# Antibody Fv designs against a bacterial polyphosphate kinase N-terminal domain-containing protein

The starting design was an antibody Fv that sat on its target, a bacterial polyphosphate kinase N-terminal domain-containing protein, through VH. All structures and binding effects here were predicted by computation, not measured in a laboratory.

Target sequence: MDTTSLSLDKIGKSTGSLMESPLINRELSWIEFNSRVLDEALDPSQPLLERLKFLAIFSTNLDEFFMVRVSGLREQLEANPMMLSPDGLTPVSQLKRISERLRQLTELQMRCLIRQVLPGLEEHGVHIIPYGKPQGKAERRAARIFQ

Starting design: VH: QVQLVQSGAEVKKPGSSVKVSCKASGGTISSLNISWVRQAPGQGLEWMGWIAPVLRDINYAQKFQGRVIITADESSNTAYMELNSLKSEDTAVYYCAKFELTLHLPTFDLERDAFDIWGQGTMVTVSS VL: DIVLTQTPLSLPVSLGDQASISCRSSQSLLNSNGNNNLHWYLQKPGQSPKLLIYKASNRASGVPDRFSGSGSGTDFTLKISRVEAEDLGVYFCSQDDFYSPTTFGAGTKLELK

Folding the sequences together gives this model.
Amino acid sequence: MDTTSLSLDKIGKSTGSLMESPLINRELSWIEFNSRVLDEALDPSQPLLERLKFLAIFSTNLDEFFMVRVSGLREQLEANPMMLSPDGLTPVSQLKRISERLRQLTELQMRCLIRQVLPGLEEHGVHIIPYGKPQGKAERRAARIFQ
Amino acid sequence: QVQLVQSGAEVKKPGSSVKVSCKASGGTISSLNISWVRQAPGQGLEWMGWIAPVLRDINYAQKFQGRVIITADESSNTAYMELNSLKSEDTAVYYCAKFELTLHLPTFDLERDAFDIWGQGTMVTVSS
Amino acid sequence: DIVLTQTPLSLPVSLGDQASISCRSSQSLLNSNGNNNLHWYLQKPGQSPKLLIYKASNRASGVPDRFSGSGSGTDFTLKISRVEAEDLGVYFCSQDDFYSPTTFGAGTKLELK
Repeated sequence: MDTTSLSLDKIGKSTGSLMESPLINRELSWIEFNSRVLDEALDPSQPLLERLKFLAIFSTNLDEFFMVRVSGLREQLEANPMMLSPDGLTPVSQLKRISERLRQLTELQMRCLIRQVLPGLEEHGVHIIPYGKPQGKAERRAARIFQ
Repeated sequence: QVQLVQSGAEVKKPGSSVKVSCKASGGTISSLNISWVRQAPGQGLEWMGWIAPVLRDINYAQKFQGRVIITADESSNTAYMELNSLKSEDTAVYYCAKFELTLHLPTFDLERDAFDIWGQGTMVTVSS
Repeated sequence: DIVLTQTPLSLPVSLGDQASISCRSSQSLLNSNGNNNLHWYLQKPGQSPKLLIYKASNRASGVPDRFSGSGSGTDFTLKISRVEAEDLGVYFCSQDDFYSPTTFGAGTKLELK
């Protein structure tokens, strides 16, 4: 699903304070949309390989978010640090909230991967080889994956 | 250690069906990947298909597509191969064999590993 | 389907001889991960096949070091440095590329002269 921003007409008509604003933060909302991909990985009823794929997609989406959106906020911080988003946040405040939310989500992602998905795949006869590792005894490769 | 124990020999009429069982011990069938291979008397080995529960996938050799049904039943810890519309040329020893999978990241490429454990075989004779 | 051609089909030996069996594939078996998906099995009379060599050159657990596999791409060889009585039987090569049907060579019967 592509990013859908609020209508400019709708944003332009808001006169509320930051606490009462009907406007939402585009970057924080984007994070919440992408957290739906992580929700698929957290669902234990999904096949293990599908859960692993969703964990990977979430990481890919985060990489793109950092390259495009966070980079843009960092440039805005350098150029005009007092410029407010439509919902009333400075670039510093947005970066802080982004960092806090992503820390929570990436912890959920890593716990799911390490504690559920990877052990489940090994138990079901799927041996995992990380890109570029030498091929040797499965036991040694598995131990390196979990480090 | 996983072991695979197959059902006993069968004699069948042309046009009928046979269902060969492959019971796992030392492991859970839903965690095992099972391939079926047959060997006609005096002939080589012929792959029929596989079931991989972790993939939720079943694959059949084109020659047997439409005649073979491969299943696994967790409650009995048993895999089955059913071959329908039997012909005299289906006379063979039928084997189940276990394989593992290797997943390469980040590409998600799968490799199917060799057959490391085989059942003892089930002779199926098709004659009038 | 990938065709595996084994030569010879029959290999008479004396105990203690070296033995060499060839398997030639109609397509390259070298995959993008650097593995050759070619395996060797021994079937002794009245028994099911048993894995000897996987991925062209790796000995399976419990297989003596007198067995060695080599080759890459389309040409593969199984060697036995000193044939023992327990080595007699039919040797099959197989290919197990995940994206192709499994196929086997016709077999090579290793038998006493």

Numbering is sequential along each chain, and residues without a VH or VL label belong to the target.

In CDR-H3, VH Leu101, Leu103 and Leu105 formed backbone hydrogen bonds along the target's Gly125 to Tyr131 stretch, which includes a short strand. VH Phe108 rested on Leu52, Lys53 and Ala56, while CDR-H1 and CDR-H2 reached His124, Val126, Leu49 and Pro47.

## 1. VH Ser31Lys

VH Ser31Lys: a better predicted binder. The CDR-H1 serine had hydrogen-bonded to His124. Lysine lost that bond but still packed there and added a salt bridge to Glu123, probably the source of the gain. This design became the current lead.

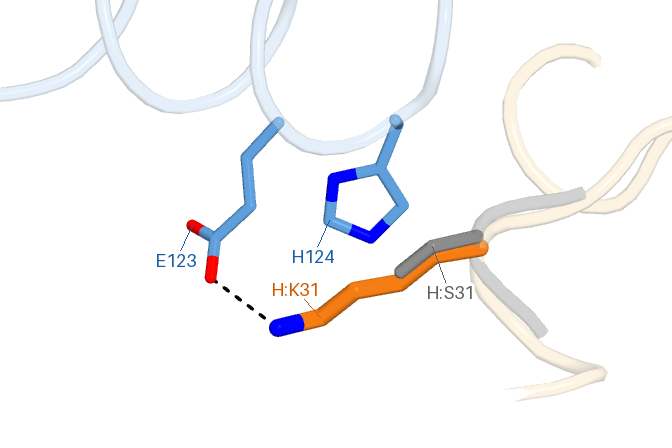
VH Ser31Lys beside Glu123 and His124, with the old side chain gray, the new one orange and target residues blue. Only one of the repeated predictions is pictured each time, with dashes for its possible hydrogen bonds; the text goes by what most predictions agree on, which may be fewer bonds.

## 2. VH Thr102Ile

Computed against the current lead, VH Thr102Ile was negative for binding. Both side chains packed on Ile129, so the contacts did not explain the loss.

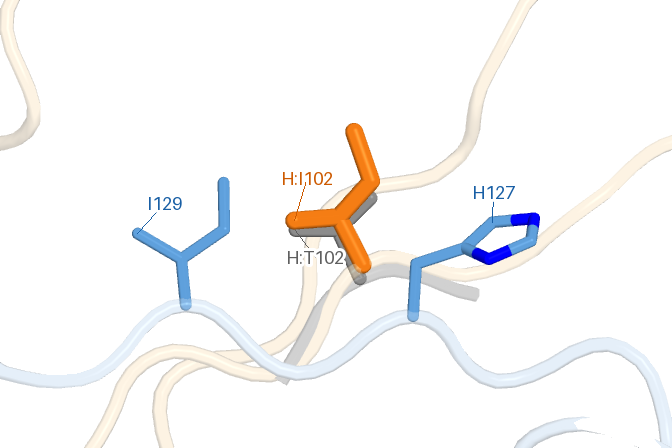
VH Thr102Ile near His127 and Ile129.

## 3. VH Arg56Gly

In the VH Arg56Gly variant, predicted binding was weaker than in the current lead. The CDR-H2 arginine had lain against Pro47, and the variant could not be placed reliably. Glycine removes that packing and may loosen the loop.

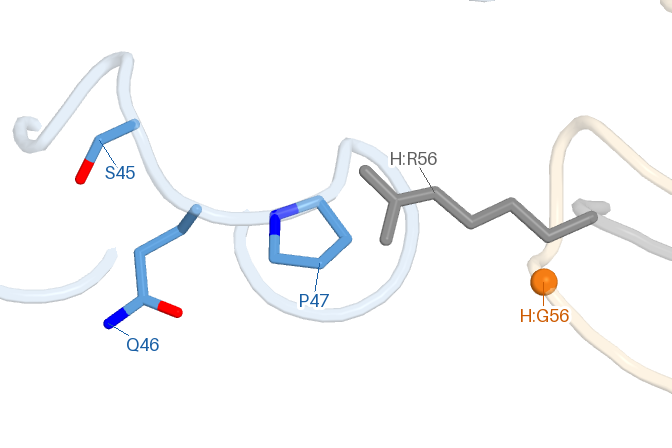
VH Arg56Gly near Ser45, Gln46 and Pro47.

## 4. VH Pro106Phe

Our calculations indicated that VH Pro106Phe was roughly neutral toward complex formation. In the current lead, the proline had no consistent contact. Phenylalanine packed on Tyr131 and VH Leu105 reached Leu118, but the extra contacts brought no clear benefit, and the replacement was not kept.

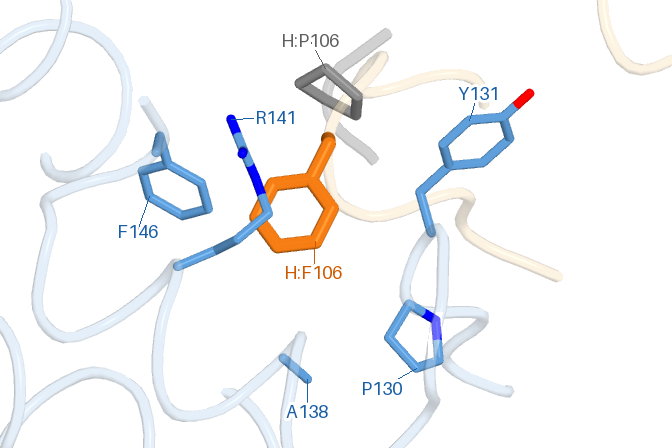
VH Pro106Phe with Pro130, Tyr131 and Phe146.

## 5. VH Leu105Ala

Relative to the current lead, VH Leu105Ala weakened the predicted association. Leucine had packed on Ile128 and made a backbone bond to Ile129; with alanine, the pose was uncertain. Since alanine can make the same backbone bond, the missing hydrophobic bulk was the likelier cause.

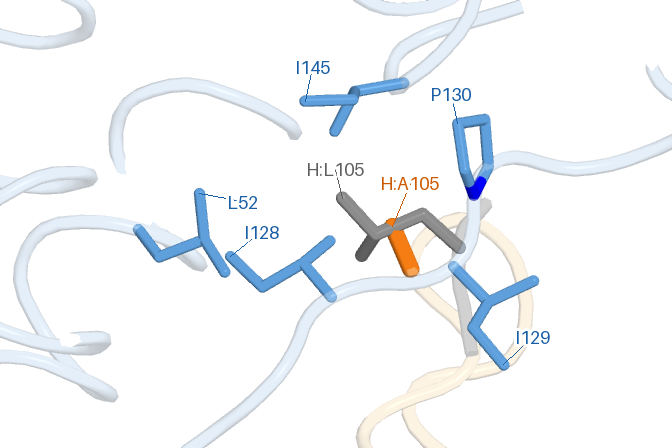
VH Leu105Ala with Ile128, Ile129 and Pro130.

## 6. VH Lys31Arg and VH Leu103Phe

Given VH Lys31Arg and Leu103Phe, the Fv was expected to bind far worse. The lysine had paired with Glu123, while the leucine had packed on Ile128 and made backbone bonds to His127 and Ile129. No dependable pose emerged. Arginine preserves the charge, so crowding by phenylalanine was plausible, but neither replacement was tested alone.

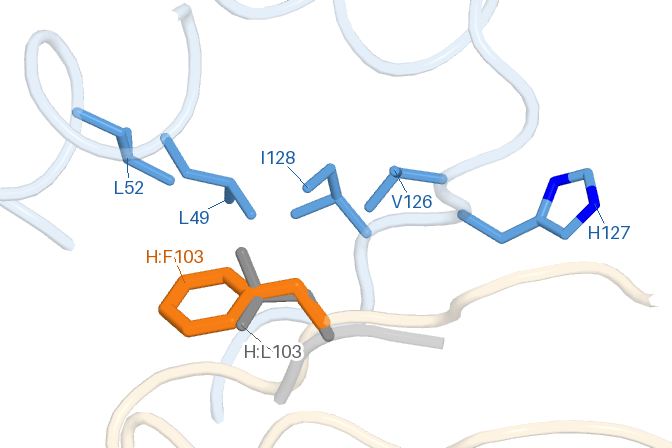
VH Leu103Phe, laid onto the earlier pose, near Leu49, Leu52 and Ile128.

## 7. VH Leu105Gln and VH Phe108Val

VH Leu105Gln with Phe108Val: a far worse predicted binder. The original residues had covered Ile128 and the patch around Leu52, and the variant found no convincing placement. Polar glutamine may have suited Ile128 poorly, consistent with design 5, though the two effects could not be separated.

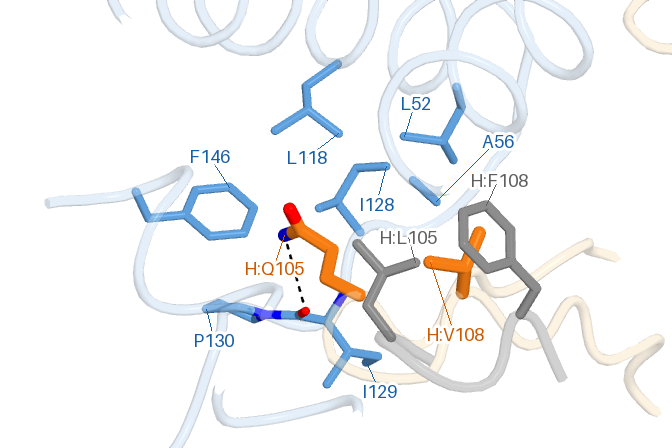
VH Leu105Gln and Phe108Val with Leu52, Ala56 and Ile128.

## 8. VH Asp113Tyr

The computed effect of VH Asp113Tyr was strongly negative for binding. The aspartate had only grazed His127, yet the variant had no reliable pose. So slight a contact hardly explained this; the bulky ring may have disturbed the shape of CDR-H3.

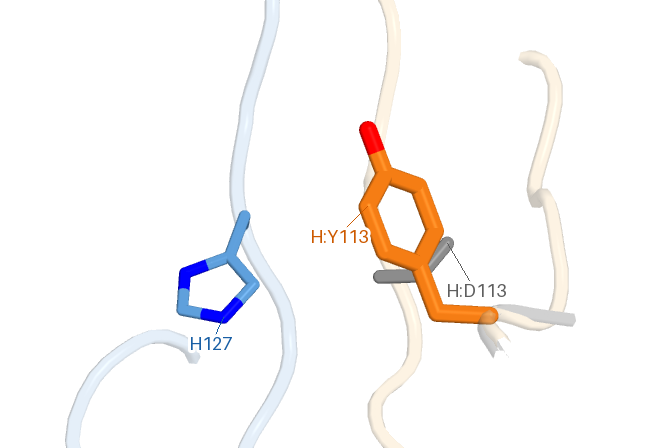
VH Asp113Tyr, laid onto the earlier pose, near His127.

## 9. VH Arg56Glu

With VH Arg56Glu, modelled binding was weaker than in the current lead. Glutamate did not hold the Pro47 contact, and the pose shifted. CDR-H3 gained packing on Leu52, Leu55 and Leu118, but VH Lys31 lost its salt bridge, and VH Glu100 and Leu101 lost their contacts with Gly125. These losses apparently outweighed the gains.

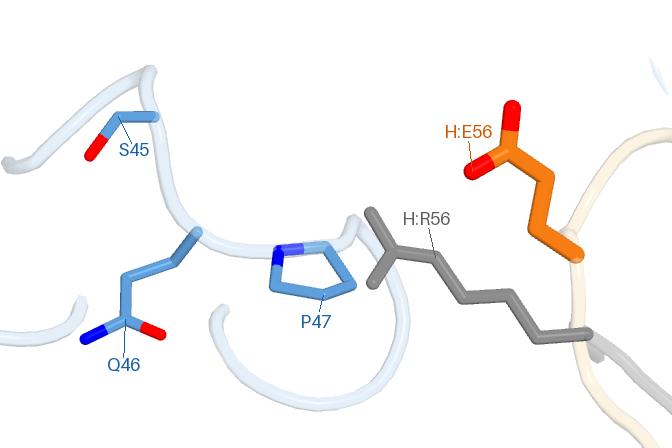
VH Arg56Glu near Ser45, Gln46 and Pro47.

## 10. VH Phe108Glu

Calculations indicated that VH Phe108Glu left complex formation about unchanged. Glutamate still touched Leu52 but gave up Lys53 and Ala56, suggesting that the aromatic ring contributed little. The current lead stayed.

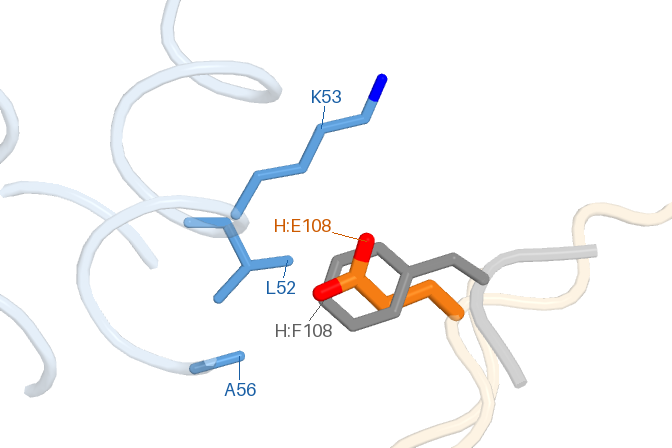
VH Phe108Glu with Leu52, Lys53 and Ala56.

## 11. VH Glu100Asp

VH Glu100Asp strengthened the predicted association relative to the current lead. Both acids packed on Gly125 and His127 and hydrogen-bonded to His127, so the contacts offered no explanation. The shorter side chain may have made that bond with less loss of flexibility. This design became the current lead.

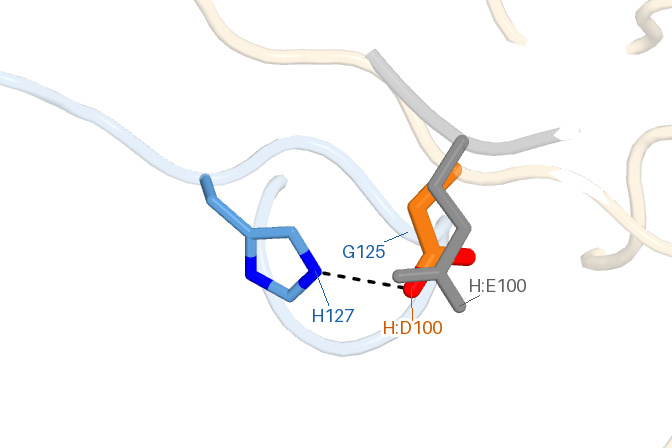
VH Glu100Asp beside Gly125 and His127.

## 12. VH Leu55Ile and VH Asp100Tyr

With VH Leu55Ile and Asp100Tyr, the Fv was expected to bind far worse. Isoleucine, like leucine, only brushed Leu49. Tyrosine kept the packing on Gly125 and His127 but lost the hydrogen bond. VH Asn33 gained a bond to the Gly125 backbone, and VH Leu103 reached Leu49. Losing the acid's bond was a plausible cause, though it was not isolated.

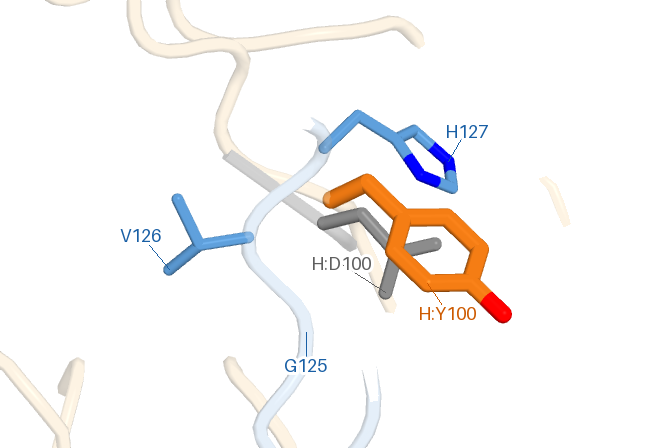
VH Asp100Tyr with Gly125, Val126 and His127.

## 13. VH Leu55Asp

VH Leu55Asp: a worse predicted binder. Aspartate packed on Leu49, which leucine had scarcely reached, and VH Leu103 gained Leu52, while VH Lys31 lost its packing on Glu123. Placing a charge against hydrophobic Leu49 probably carried a desolvation cost.

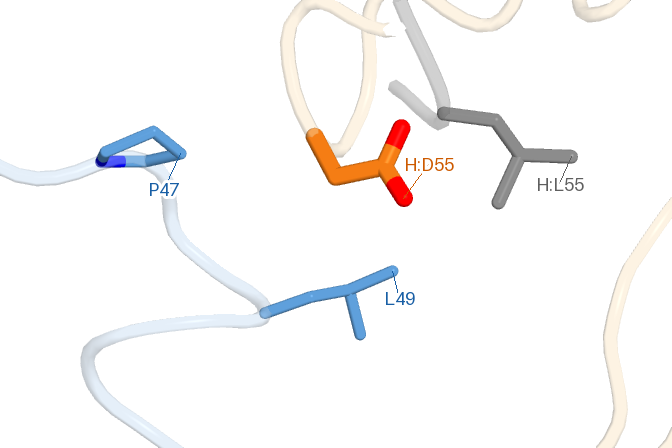
VH Leu55Asp near Pro47 and Leu49.

## 14. VH Ser30Arg and VH Leu101Phe

Computed against the current lead, VH Ser30Arg with Leu101Phe was negative for binding. Arginine, like serine, only skimmed His124. Phenylalanine retained the Val126 packing and the backbone bonds to Gly125 and His127. The pose shifted, but the contacts implicated neither replacement.

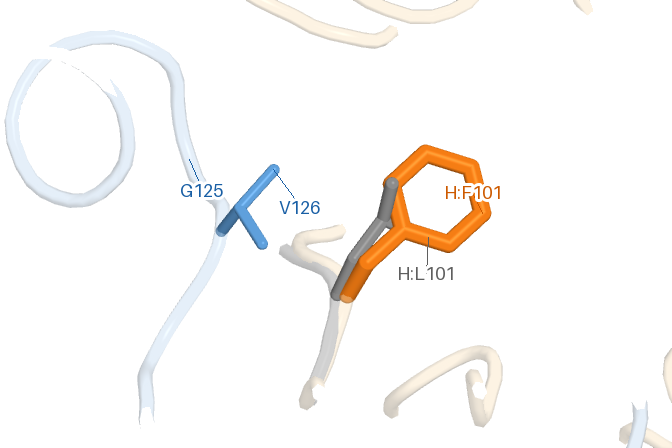
VH Leu101Phe near Gly125 and Val126, with the old binder laid onto the new pose.

## 15. VH Pro106Glu and VH Phe108Leu

In the variant with VH Pro106Glu and Phe108Leu, predicted binding was stronger than in the current lead. The pose shifted, and VH position 106 moved from Tyr131 to Gly132. VH position 108 left the Leu52 patch to pack on Ile145 and Phe146, with a backbone bond to Ile145. VH Thr107 gained a backbone bond to Arg144, and VH Leu105 traded its Tyr131 bond for packing on Leu118 and Pro130.

Reaching the target's C-terminal segment probably helped, though neither replacement could be credited alone. This design became the current lead.

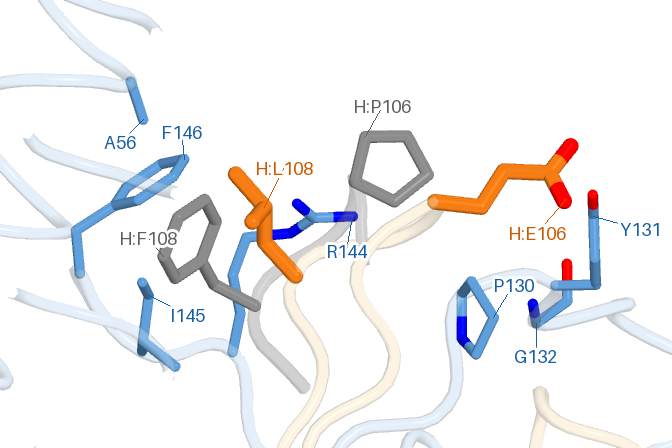
VH Pro106Glu and Phe108Leu near Gly132, Ile145 and Phe146, with the old binder laid onto the new pose.

## 16. VH Arg56Glu

Our calculations indicated that VH Arg56Glu was about neutral in this background. Unlike in design 9, glutamate kept the Pro47 packing, suggesting that this contact mattered more than charge. The replacement was not kept.

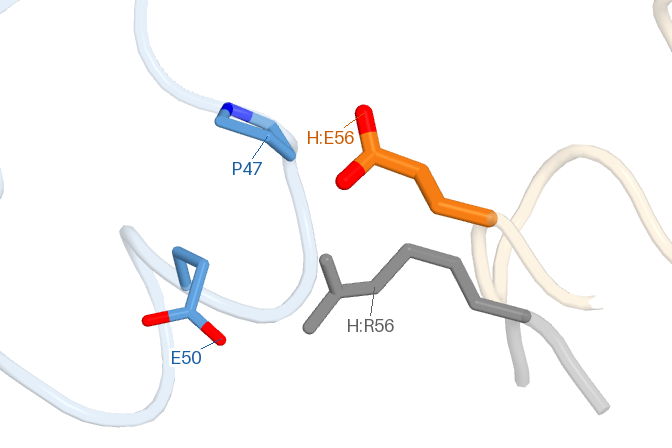
VH Arg56Glu near Pro47 and Glu50.

## 17. VH Asp109Met and VL Phe98Tyr

Relative to the current lead, VH Asp109Met with VL Phe98Tyr greatly weakened the predicted association. The aspartate had formed salt bridges with Arg141 and Arg144 and packed on Ala142, while the CDR-L3 phenylalanine had packed on Ala143. Neither new residue held a contact, and VH Glu106, VH Thr107 and VL Asn31 also lost contacts. Removing the acid from two arginines was a likely cause, but the replacements were only tested together.

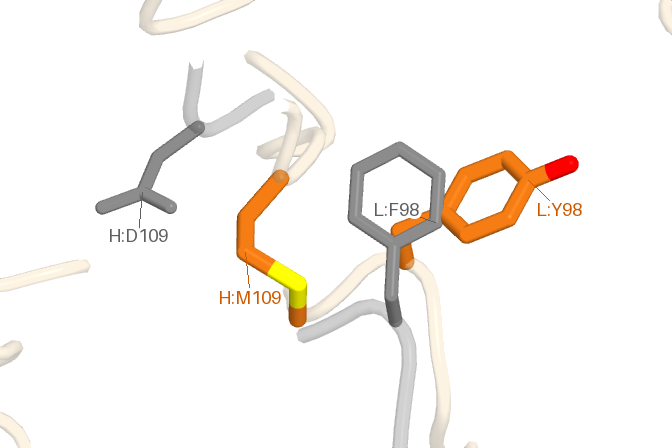
VH Asp109Met and VL Phe98Tyr, with the old binder laid onto the new pose and no target residue close enough to draw.

## The final design

Design 15 was the best overall, carrying VH Ser31Lys, Glu100Asp, Pro106Glu and Phe108Leu. It was predicted to bind far better than the starting design, and its modelled interface was moderately confident.

Final design: VH: QVQLVQSGAEVKKPGSSVKVSCKASGGTISKLNISWVRQAPGQGLEWMGWIAPVLRDINYAQKFQGRVIITADESSNTAYMELNSLKSEDTAVYYCAKFDLTLHLETLDLERDAFDIWGQGTMVTVSS VL: DIVLTQTPLSLPVSLGDQASISCRSSQSLLNSNGNNNLHWYLQKPGQSPKLLIYKASNRASGVPDRFSGSGSGTDFTLKISRVEAEDLGVYFCSQDDFYSPTTFGAGTKLELK

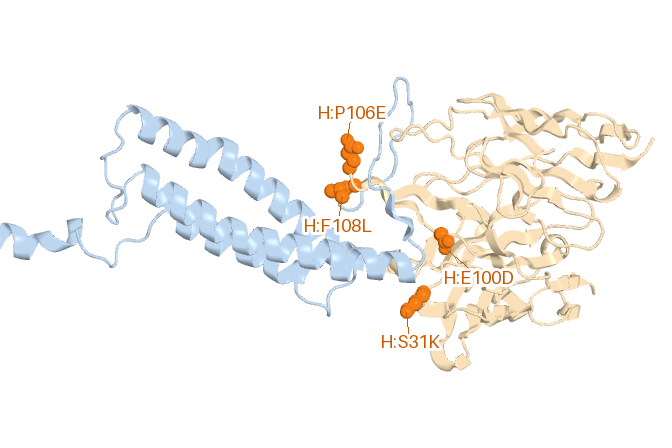
The final complex, with the target pale blue, the binder pale orange and side chains that differ from the start as orange spheres.

## What this target wants from a binder

The predictions favored CDR-H3 backbone pairing along Gly125 to Ile129, with leucines at VH 101, 103 and 105 covering Val126, Ile128 and nearby hydrophobic residues. Alongside these, they favored lysine at VH 31 for Glu123, a short acid at VH 100 for His127, and a VH 56 side chain that stayed on Pro47.

The favored pose also held the target's C-terminal segment. VH Leu108, introduced with VH Glu106, covered Ile145 and Phe146. VH Asp109 and VL Asp97 paired with Arg141, Arg144 and Arg140, while VL Phe98 and Tyr99 packed on Ala143.

The predictions argued against alanine at VH 105, glycine at VH 56, aspartate at VH 55, isoleucine at VH 102 and tyrosine at VH 113. Aromatics at VH 100, 101 or 103 and removal of the VH 109 acid also looked unfavorable, although that evidence came only from paired replacements.